The target was an ASCH domain-containing protein from Actinomycetes.

Target sequence, possibly one domain of the protein: MSASPTVEEFWAEVRTALPGLPEAVPEAWAFGATPDHADGLLALVLEGTKTATASSLWDLEHTGDPVPGVGELSIILDGRGVPRALLETTAVEVVAFDEVSESHAFAEGEGDRSLAQWREVHEHYWRAYSASPRGFESRMPIVCERLKLRYAEGRAASTARP

Starting nanobody (VHH), numbered sequentially like the target: DVQLVESGGGLVQPGGSLRLSCAASGRTDSLVAMGWFRQAPGKEREFIGAIFLESGSTYYALSEYGRFTISRDNSKNTLYLQMNSLRPEDTAVYYCAASTRIGRYVRSAFEYWGQGTLVTVSS

Co-folded model of the target and the binder:
Amino acid sequence: MSASPTVEEFWAEVRTALPGLPEAVPEAWAFGATPDHADGLLALVLEGTKTATASSLWDLEHTGDPVPGVGELSIILDGRGVPRALLETTAVEVVAFDEVSESHAFAEGEGDRSLAQWREVHEHYWRAYSASPRGFESRMPIVCERLKLRYAEGRAASTARP
Amino acid sequence: DVQLVESGGGLVQPGGSLRLSCAASGRTDSLVAMGWFRQAPGKEREFIGAIFLESGSTYYALSEYGRFTISRDNSKNTLYLQMNSLRPEDTAVYYCAASTRIGRYVRSAFEYWGQGTLVTVSS
Repeated sequence: MSASPTVEEFWAEVRTALPGLPEAVPEAWAFGATPDHADGLLALVLEGTKTATASSLWDLEHTGDPVPGVGELSIILDGRGVPRALLETTAVEVVAFDEVSESHAFAEGEGDRSLAQWREVHEHYWRAYSASPRGFESRMPIVCERLKLRYAEGRAASTARP
Repeated sequence: DVQLVESGGGLVQPGGSLRLSCAASGRTDSLVAMGWFRQAPGKEREFIGAIFLESGSTYYALSEYGRFTISRDNSKNTLYLQMNSLRPEDTAVYYCAASTRIGRYVRSAFEYWGQGTLVTVSS
């Protein structure tokens, strides 16, 4: 038996621990653009610090990927592609980069959690990694998601405090 | 600087099986994932699934769950696609892809592409 579960094996474990989840396997993905980013951002989720994430709407349009919906479940992979957590999207808002709120920046949990740092980090991120040829602009539309941790590898998270 | 070469395509009867191979060469030490896509005549390219090279963890598009299996050899430089219970609608050019990064959607992270291998399912 492998030391690391497949996404399908992880989903079976989660459904055993949390009754009422659908049989269909949720979308699996990882935060950030690099393995190290993914590990770091996942750690913030697991410790309750990160409860939000942001995506470029221009990137989603360029790649043909859907905007996430409220209620959508996600299996979160670490930087090596190993499933570690189940998240639920609890709110979705699309706003311009320069209109992202202090509350969202705090919920993303990065660094000192300030809006100023959030802007600096994310401008750098999209200049370096955006899929869209439009790159970074202060008026670019950002998909802001709020996230609830439902399960972490080895336990249900329904009673965990942030 | 990563080269991907698919092989194993050909003509197969409905209900048959086929195994495709993809050899990766060049600067493969930075790869984190490899995957398979296909493109049927007149259709958009379609994601089949991926494998994360360090962990061996797999992820499949829902439409292909159960009939197709992605695997690799111990070197992690050769990727396989095992296709069972083939149907005429599986006729397509099958592409191997590889990535040095991950992202919000696994299927959108792939940077390197092979030239493809044709699979024809017909009697």

Every structure here, and every gain, loss or tie in binding, was computed rather than measured.

The first design carried Y59M in CDR2, where the tyrosine had rested against the target's Val7 and Ala28. The mutation left the predicted interaction about where it was. Met59 only grazed Ala28, while the binder's CDR3 gained some contacts and lost others, so the changes may have offset one another. The starting sequence remained the baseline.

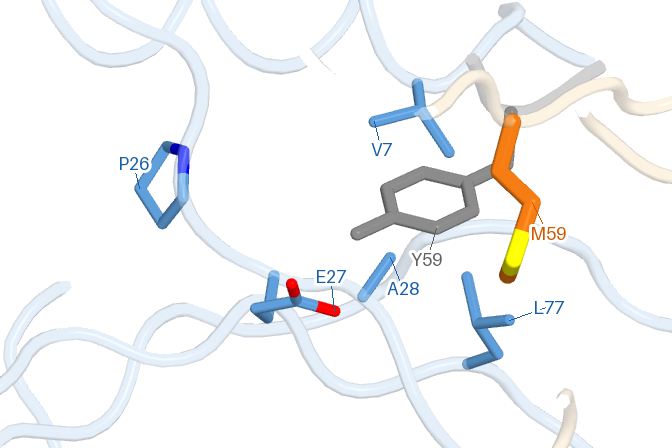
Y59M, with the old side chain in gray, the new one in orange, and target residues including Val7 and Ala28 in blue. The close-ups each come from a single predicted structure, whose polar contacts are dashed; some don't hold up in repeat predictions, and the text doesn't count them.

E54S replaced a CDR2 glutamate that lay against the target's Arg80. With it in place, predicted binding was stronger than for the baseline, and the mutation was kept. Ser54 still touched Arg80, and the binder's Val32 now met the target's Pro35. The glutamate had formed no salt bridge with the arginine, so a smaller polar residue may have fitted more easily at little cost.

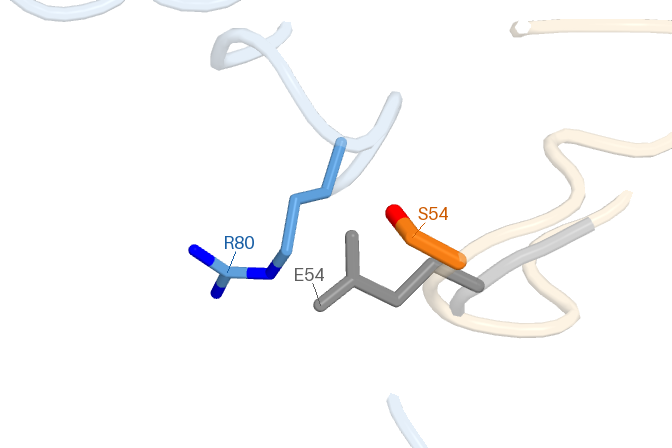
E54S beside the target's Arg80.

I102V shortened a CDR3 residue that packed against the target's Ala30 and Thr34 and shared a backbone-to-backbone hydrogen bond with Ala33. In the model, this appeared to boost binding, and the design became the baseline. Val102 preserved those contacts and added packing against Ala33. One carbon smaller but still beta-branched, valine probably sat more snugly against this target loop.

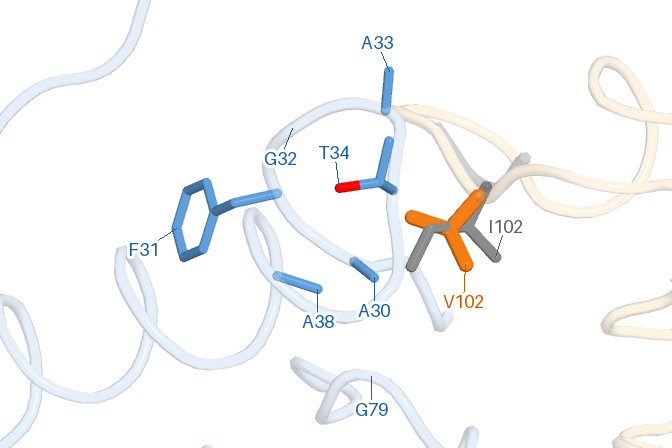
I102V with the target's Ala30, Ala33 and Thr34.

V102E put a carboxylate at the same site, where valine touched the target's Ala30, Ala33 and Thr34. It greatly weakened the predicted interaction, and valine stayed. No reliable binding pose emerged, so new contacts could not be assigned. A plausible cause was the cost of stripping water from a charge in a close-fitting site with no positive partner.

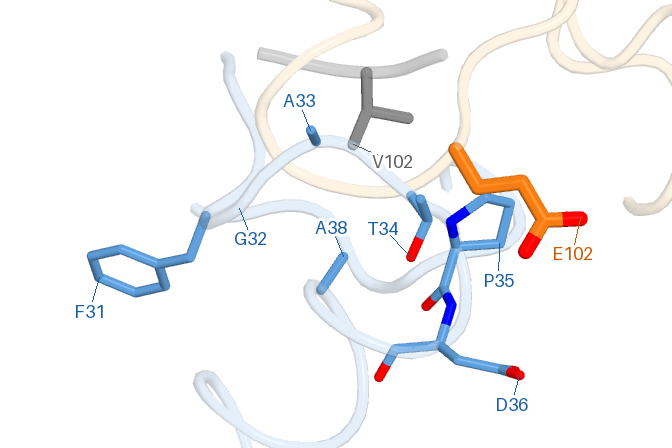
V102E laid onto the earlier design's pose, near the target's Ala33, Thr34, Pro35 and Asp36.

V32Y/S108D changed two loops. In CDR1, Val32 had touched the target's Pro35; in CDR3, Ser108 had contacted the target's Thr63 and hydrogen-bonded to Asp65. With both mutations, modelled binding was stronger, and both were carried forward. Tyr32 spread across the target's Pro35, Gly79, Arg80 and Gly81 and hydrogen-bonded to the Asp78 backbone. Asp108 still met Thr63 but placed its negative charge near that of Asp65. CDR2 contacts shifted too, with Ser54 gaining a hydrogen bond to the target's Arg80. The tyrosine's reach may have outweighed some repulsion, but neither mutation was tested alone.

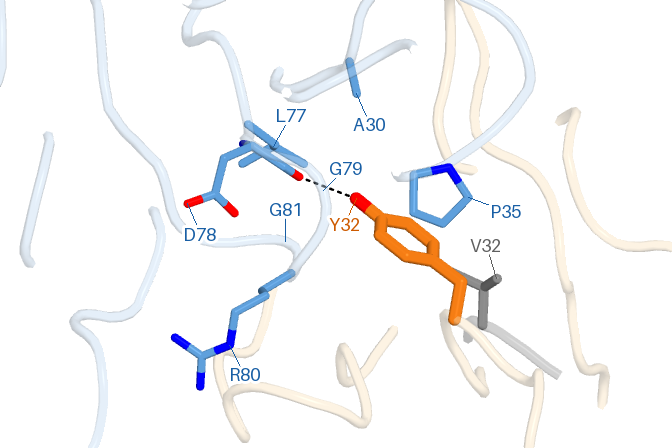
V32Y with the target's Pro35 and Asp78 through Gly81.

D29F altered a CDR1 aspartate that had no lasting contact with the target. Computationally it appeared neutral, and it was not kept. Phe29 found no steady partner either, probably because the position lay too far from the target for its chemistry to matter.

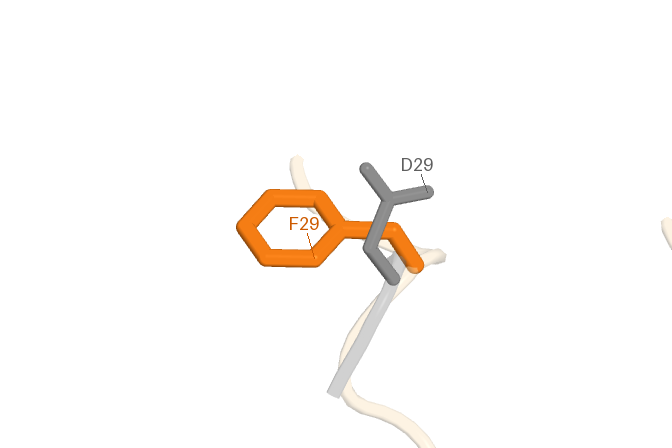
D29F, with no target residue close enough to be drawn.

V102P replaced the valine that now touched the target's Ala30, Ala33, Thr34 and Pro35 and bonded to the Ala33 backbone. The predicted interaction weakened sharply, so the baseline stood. Pro102 lost that hydrogen bond and the Ala30 contact, and the binder's Tyr32 lost its hold on the target's Asp78, Gly79 and Arg80. Proline has no amide hydrogen and restricts the main chain, either of which could have spoiled the backbone pairing.

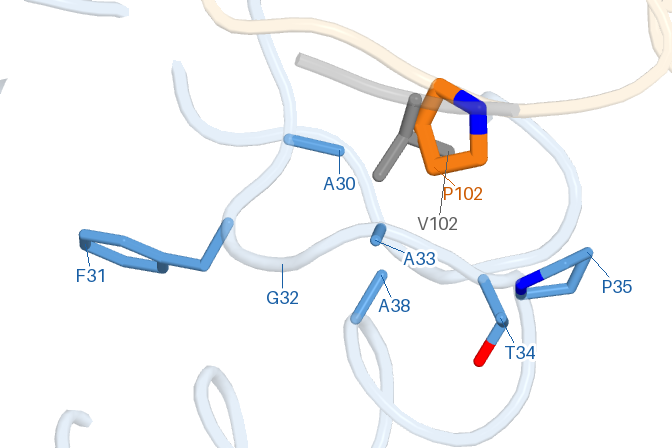
V102P with the target's Ala30 through Pro35.

S57V removed a CDR2 serine that hydrogen-bonded to the backbone of the target's Pro5. With valine there, expected binding was about the same as for the baseline, which retained serine. Val57 instead leaned on the target's Ser4, Thr6, Gly81 and Val82, while the binder's Tyr32 and Tyr105 gave up some contacts. The added packing seemed only to repay those losses.

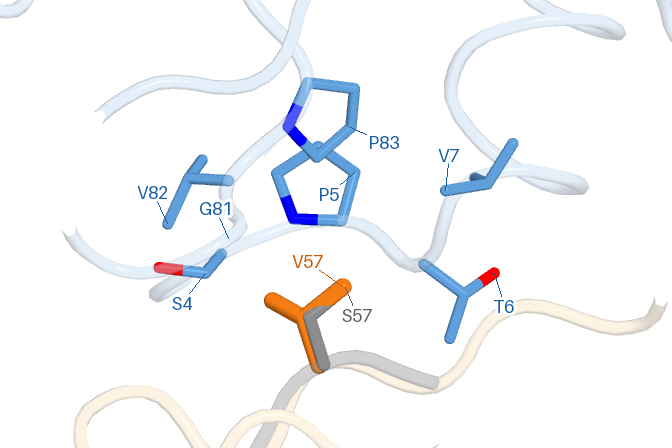
S57V among the target's Ser4, Pro5, Thr6, Gly81 and Val82.

V106L enlarged a CDR3 residue that only brushed the target's Ala28, Trp29 and Leu77. By the prediction, it improved binding, and it joined the baseline. Leu106 itself still made only glancing contact with Ala28 and Trp29. Elsewhere, the binder's Tyr60 took over from Tyr65 against the target's Glu8, and the binder's Tyr59 and Val102 lost some contact. These shifts did not explain the gain.

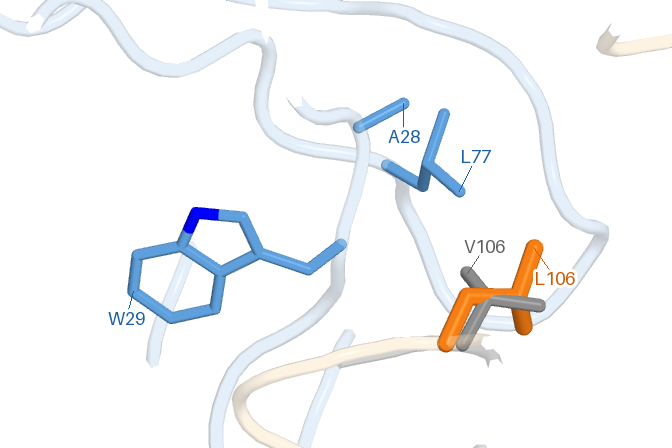
V106L near the target's Ala28, Trp29 and Leu77.

V102M introduced a long, flexible side chain where valine lay against the target's Ala30, Ala33 and Thr34. It weakened the computed interaction and was dropped. Met102 kept the backbone hydrogen bond and also reached the target's Gly32 and Pro35. However, the binder's Tyr32 lost Pro35, and its Arg101 came away from the target's Tyr129. Methionine may have won its extra contacts by crowding its neighbours.

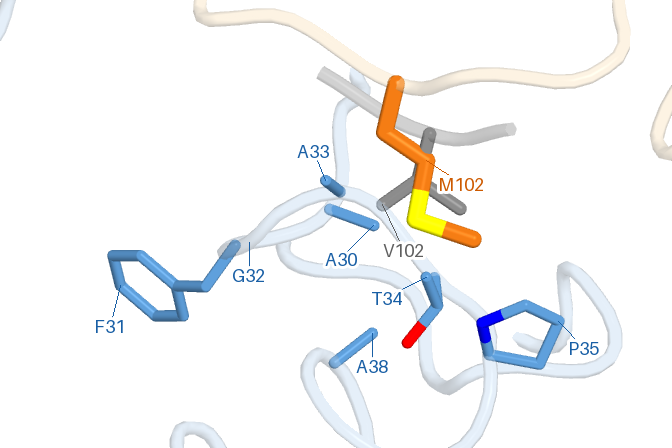
V102M with the target's Ala30, Gly32, Ala33, Thr34 and Pro35.

T100Y changed a CDR3 threonine that scarcely reached the target's Pro35. With tyrosine in place, predicted binding roughly matched the baseline, and threonine stayed. Tyr100 likewise only skimmed Pro35, suggesting that the added ring had no target surface to cover.

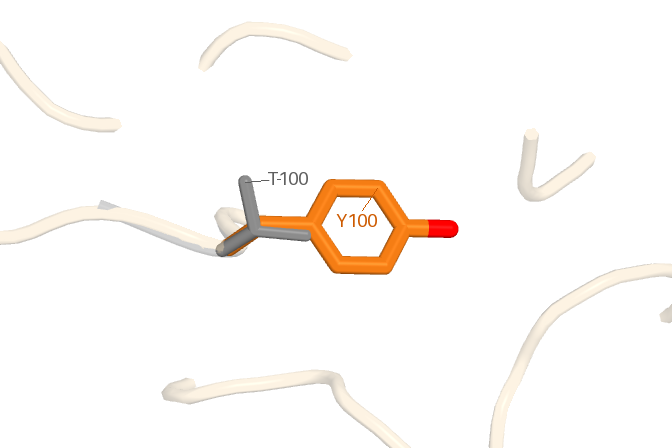
T100Y, with no target residue near enough to be shown.

G103W added a bulky ring to a CDR3 glycine in faint contact with the target's Trp29, Ala30 and Gly32. In the model, it appeared to compromise binding severely, and glycine was retained. Trp103 lay against the target's Tyr129, Ser130 and Ala131, but the binder's Arg101 lost Tyr129. Hydrogen bonds from the binder's Tyr32 and Ser54 to the target's Asp78 and Arg80 also disappeared. Making room for the ring probably shifted the binder's seating.

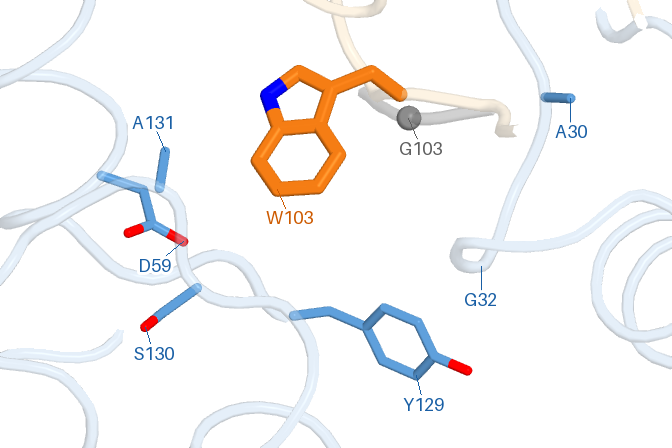
G103W with the target's Ala30, Gly32, Tyr129, Ser130 and Ala131.

S54K/R104M changed CDR2 and CDR3 together. Ser54 had touched the target's Arg80 and hydrogen-bonded to it through its own backbone; Arg104 had packed against the target's Trp29 and Pro68 and formed a salt bridge with Glu145. The pair greatly weakened the predicted interaction and was discarded. Lys54 hardly met Arg80, Met104 merely grazed Trp29 and Ala30, and the binder's Tyr32 lost much of its contact. Repulsion between lysine and Arg80 and the missing salt bridge were both plausible causes, which this design could not separate.

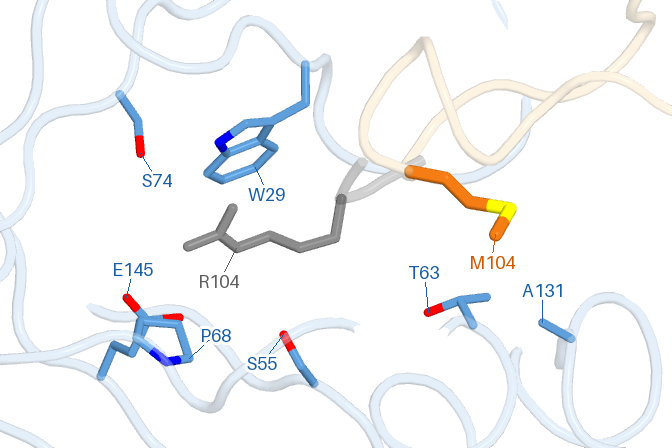
R104M with the target's Trp29, Pro68 and Glu145.

R104Y changed only the arginine that engaged the target's Trp29, Pro68 and Glu145. With it in place, modelled binding was far weaker than for the baseline, so arginine stayed. The complex had no dependable pose to inspect. Tyrosine, like methionine, cannot form the salt bridge, suggesting that this site needed a positive charge as well as packing.

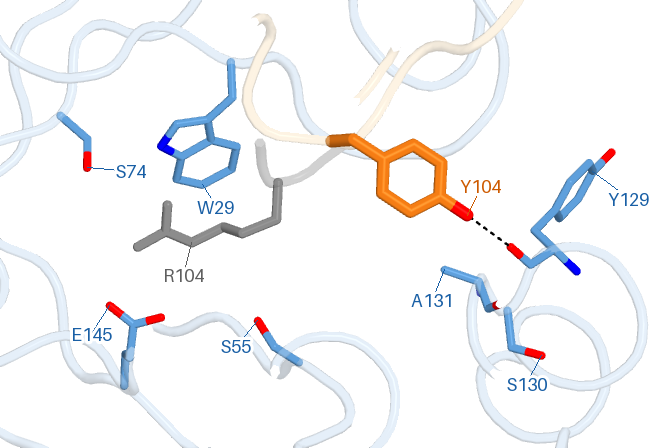
R104Y laid onto the earlier design's pose, near the target's Trp29, Ser55, Ser74 and Glu145.

V102I/D108L altered two CDR3 sites. Val102 had contacted the target's Ala30, Ala33 and Thr34, while Asp108 had touched the target's Thr63 near the like charge of Asp65. By the prediction, the pair badly compromised binding, and neither mutation was kept. Ile102 touched the target's Ala30, Thr34 and Gly79 but lacked the backbone bond to Ala33. Leu108 still met Thr63, and the binder's Tyr32 lost the target's Asp78, Gly79 and Arg80. Isoleucine had already fared worse than valine and probably contributed, although the leucine's share remained unknown.

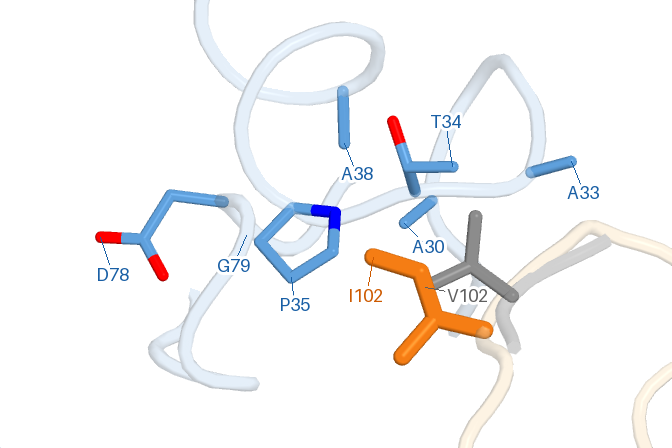
V102I with the target's Ala30, Ala33, Thr34 and Gly79.

The best design overall was V32Y/E54S/I102V/V106L/S108D. Its interface was modelled with confidence, and its predicted binding was far better than that of the start.

Final sequence: DVQLVESGGGLVQPGGSLRLSCAASGRTDSLYAMGWFRQAPGKEREFIGAIFLSSGSTYYALSEYGRFTISRDNSKNTLYLQMNSLRPEDTAVYYCAASTRVGRYLRDAFEYWGQGTLVTVSS

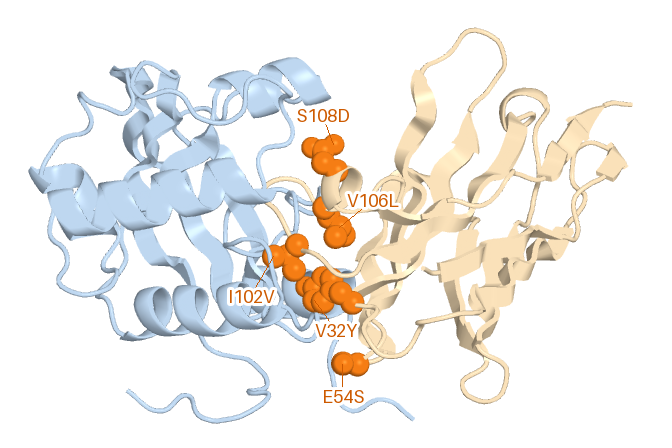
The whole final complex, with the target in pale blue, the binder in pale orange and side chains that differ from the start as orange spheres.

Against this target, the predictions favored a close-fitting CDR3. Binder position 102 did best with a compact, nonpolar valine, its backbone paired with the target's Ala33, followed by glycine at 103 and an arginine at 104 that reached the target's Trp29 and Glu145. The binder's Tyr105 packed around the target's Leu60 and Pro66, and its Arg107 formed salt bridges with the target's Glu27 and Asp65, though neither was varied. Leucine was preferred to valine at binder position 106 for unclear reasons.

On the target loop from Asp78 to Gly81, the predictions favored a small polar residue at binder position 54 and a tyrosine at 32, the latter assessed only alongside Asp108. The mutations tried at binder positions 29, 57, 59 and 100 made little predicted difference. The things to avoid were negative charge, proline or extra length at 102, bulk at 103, and loss of the arginine at 104.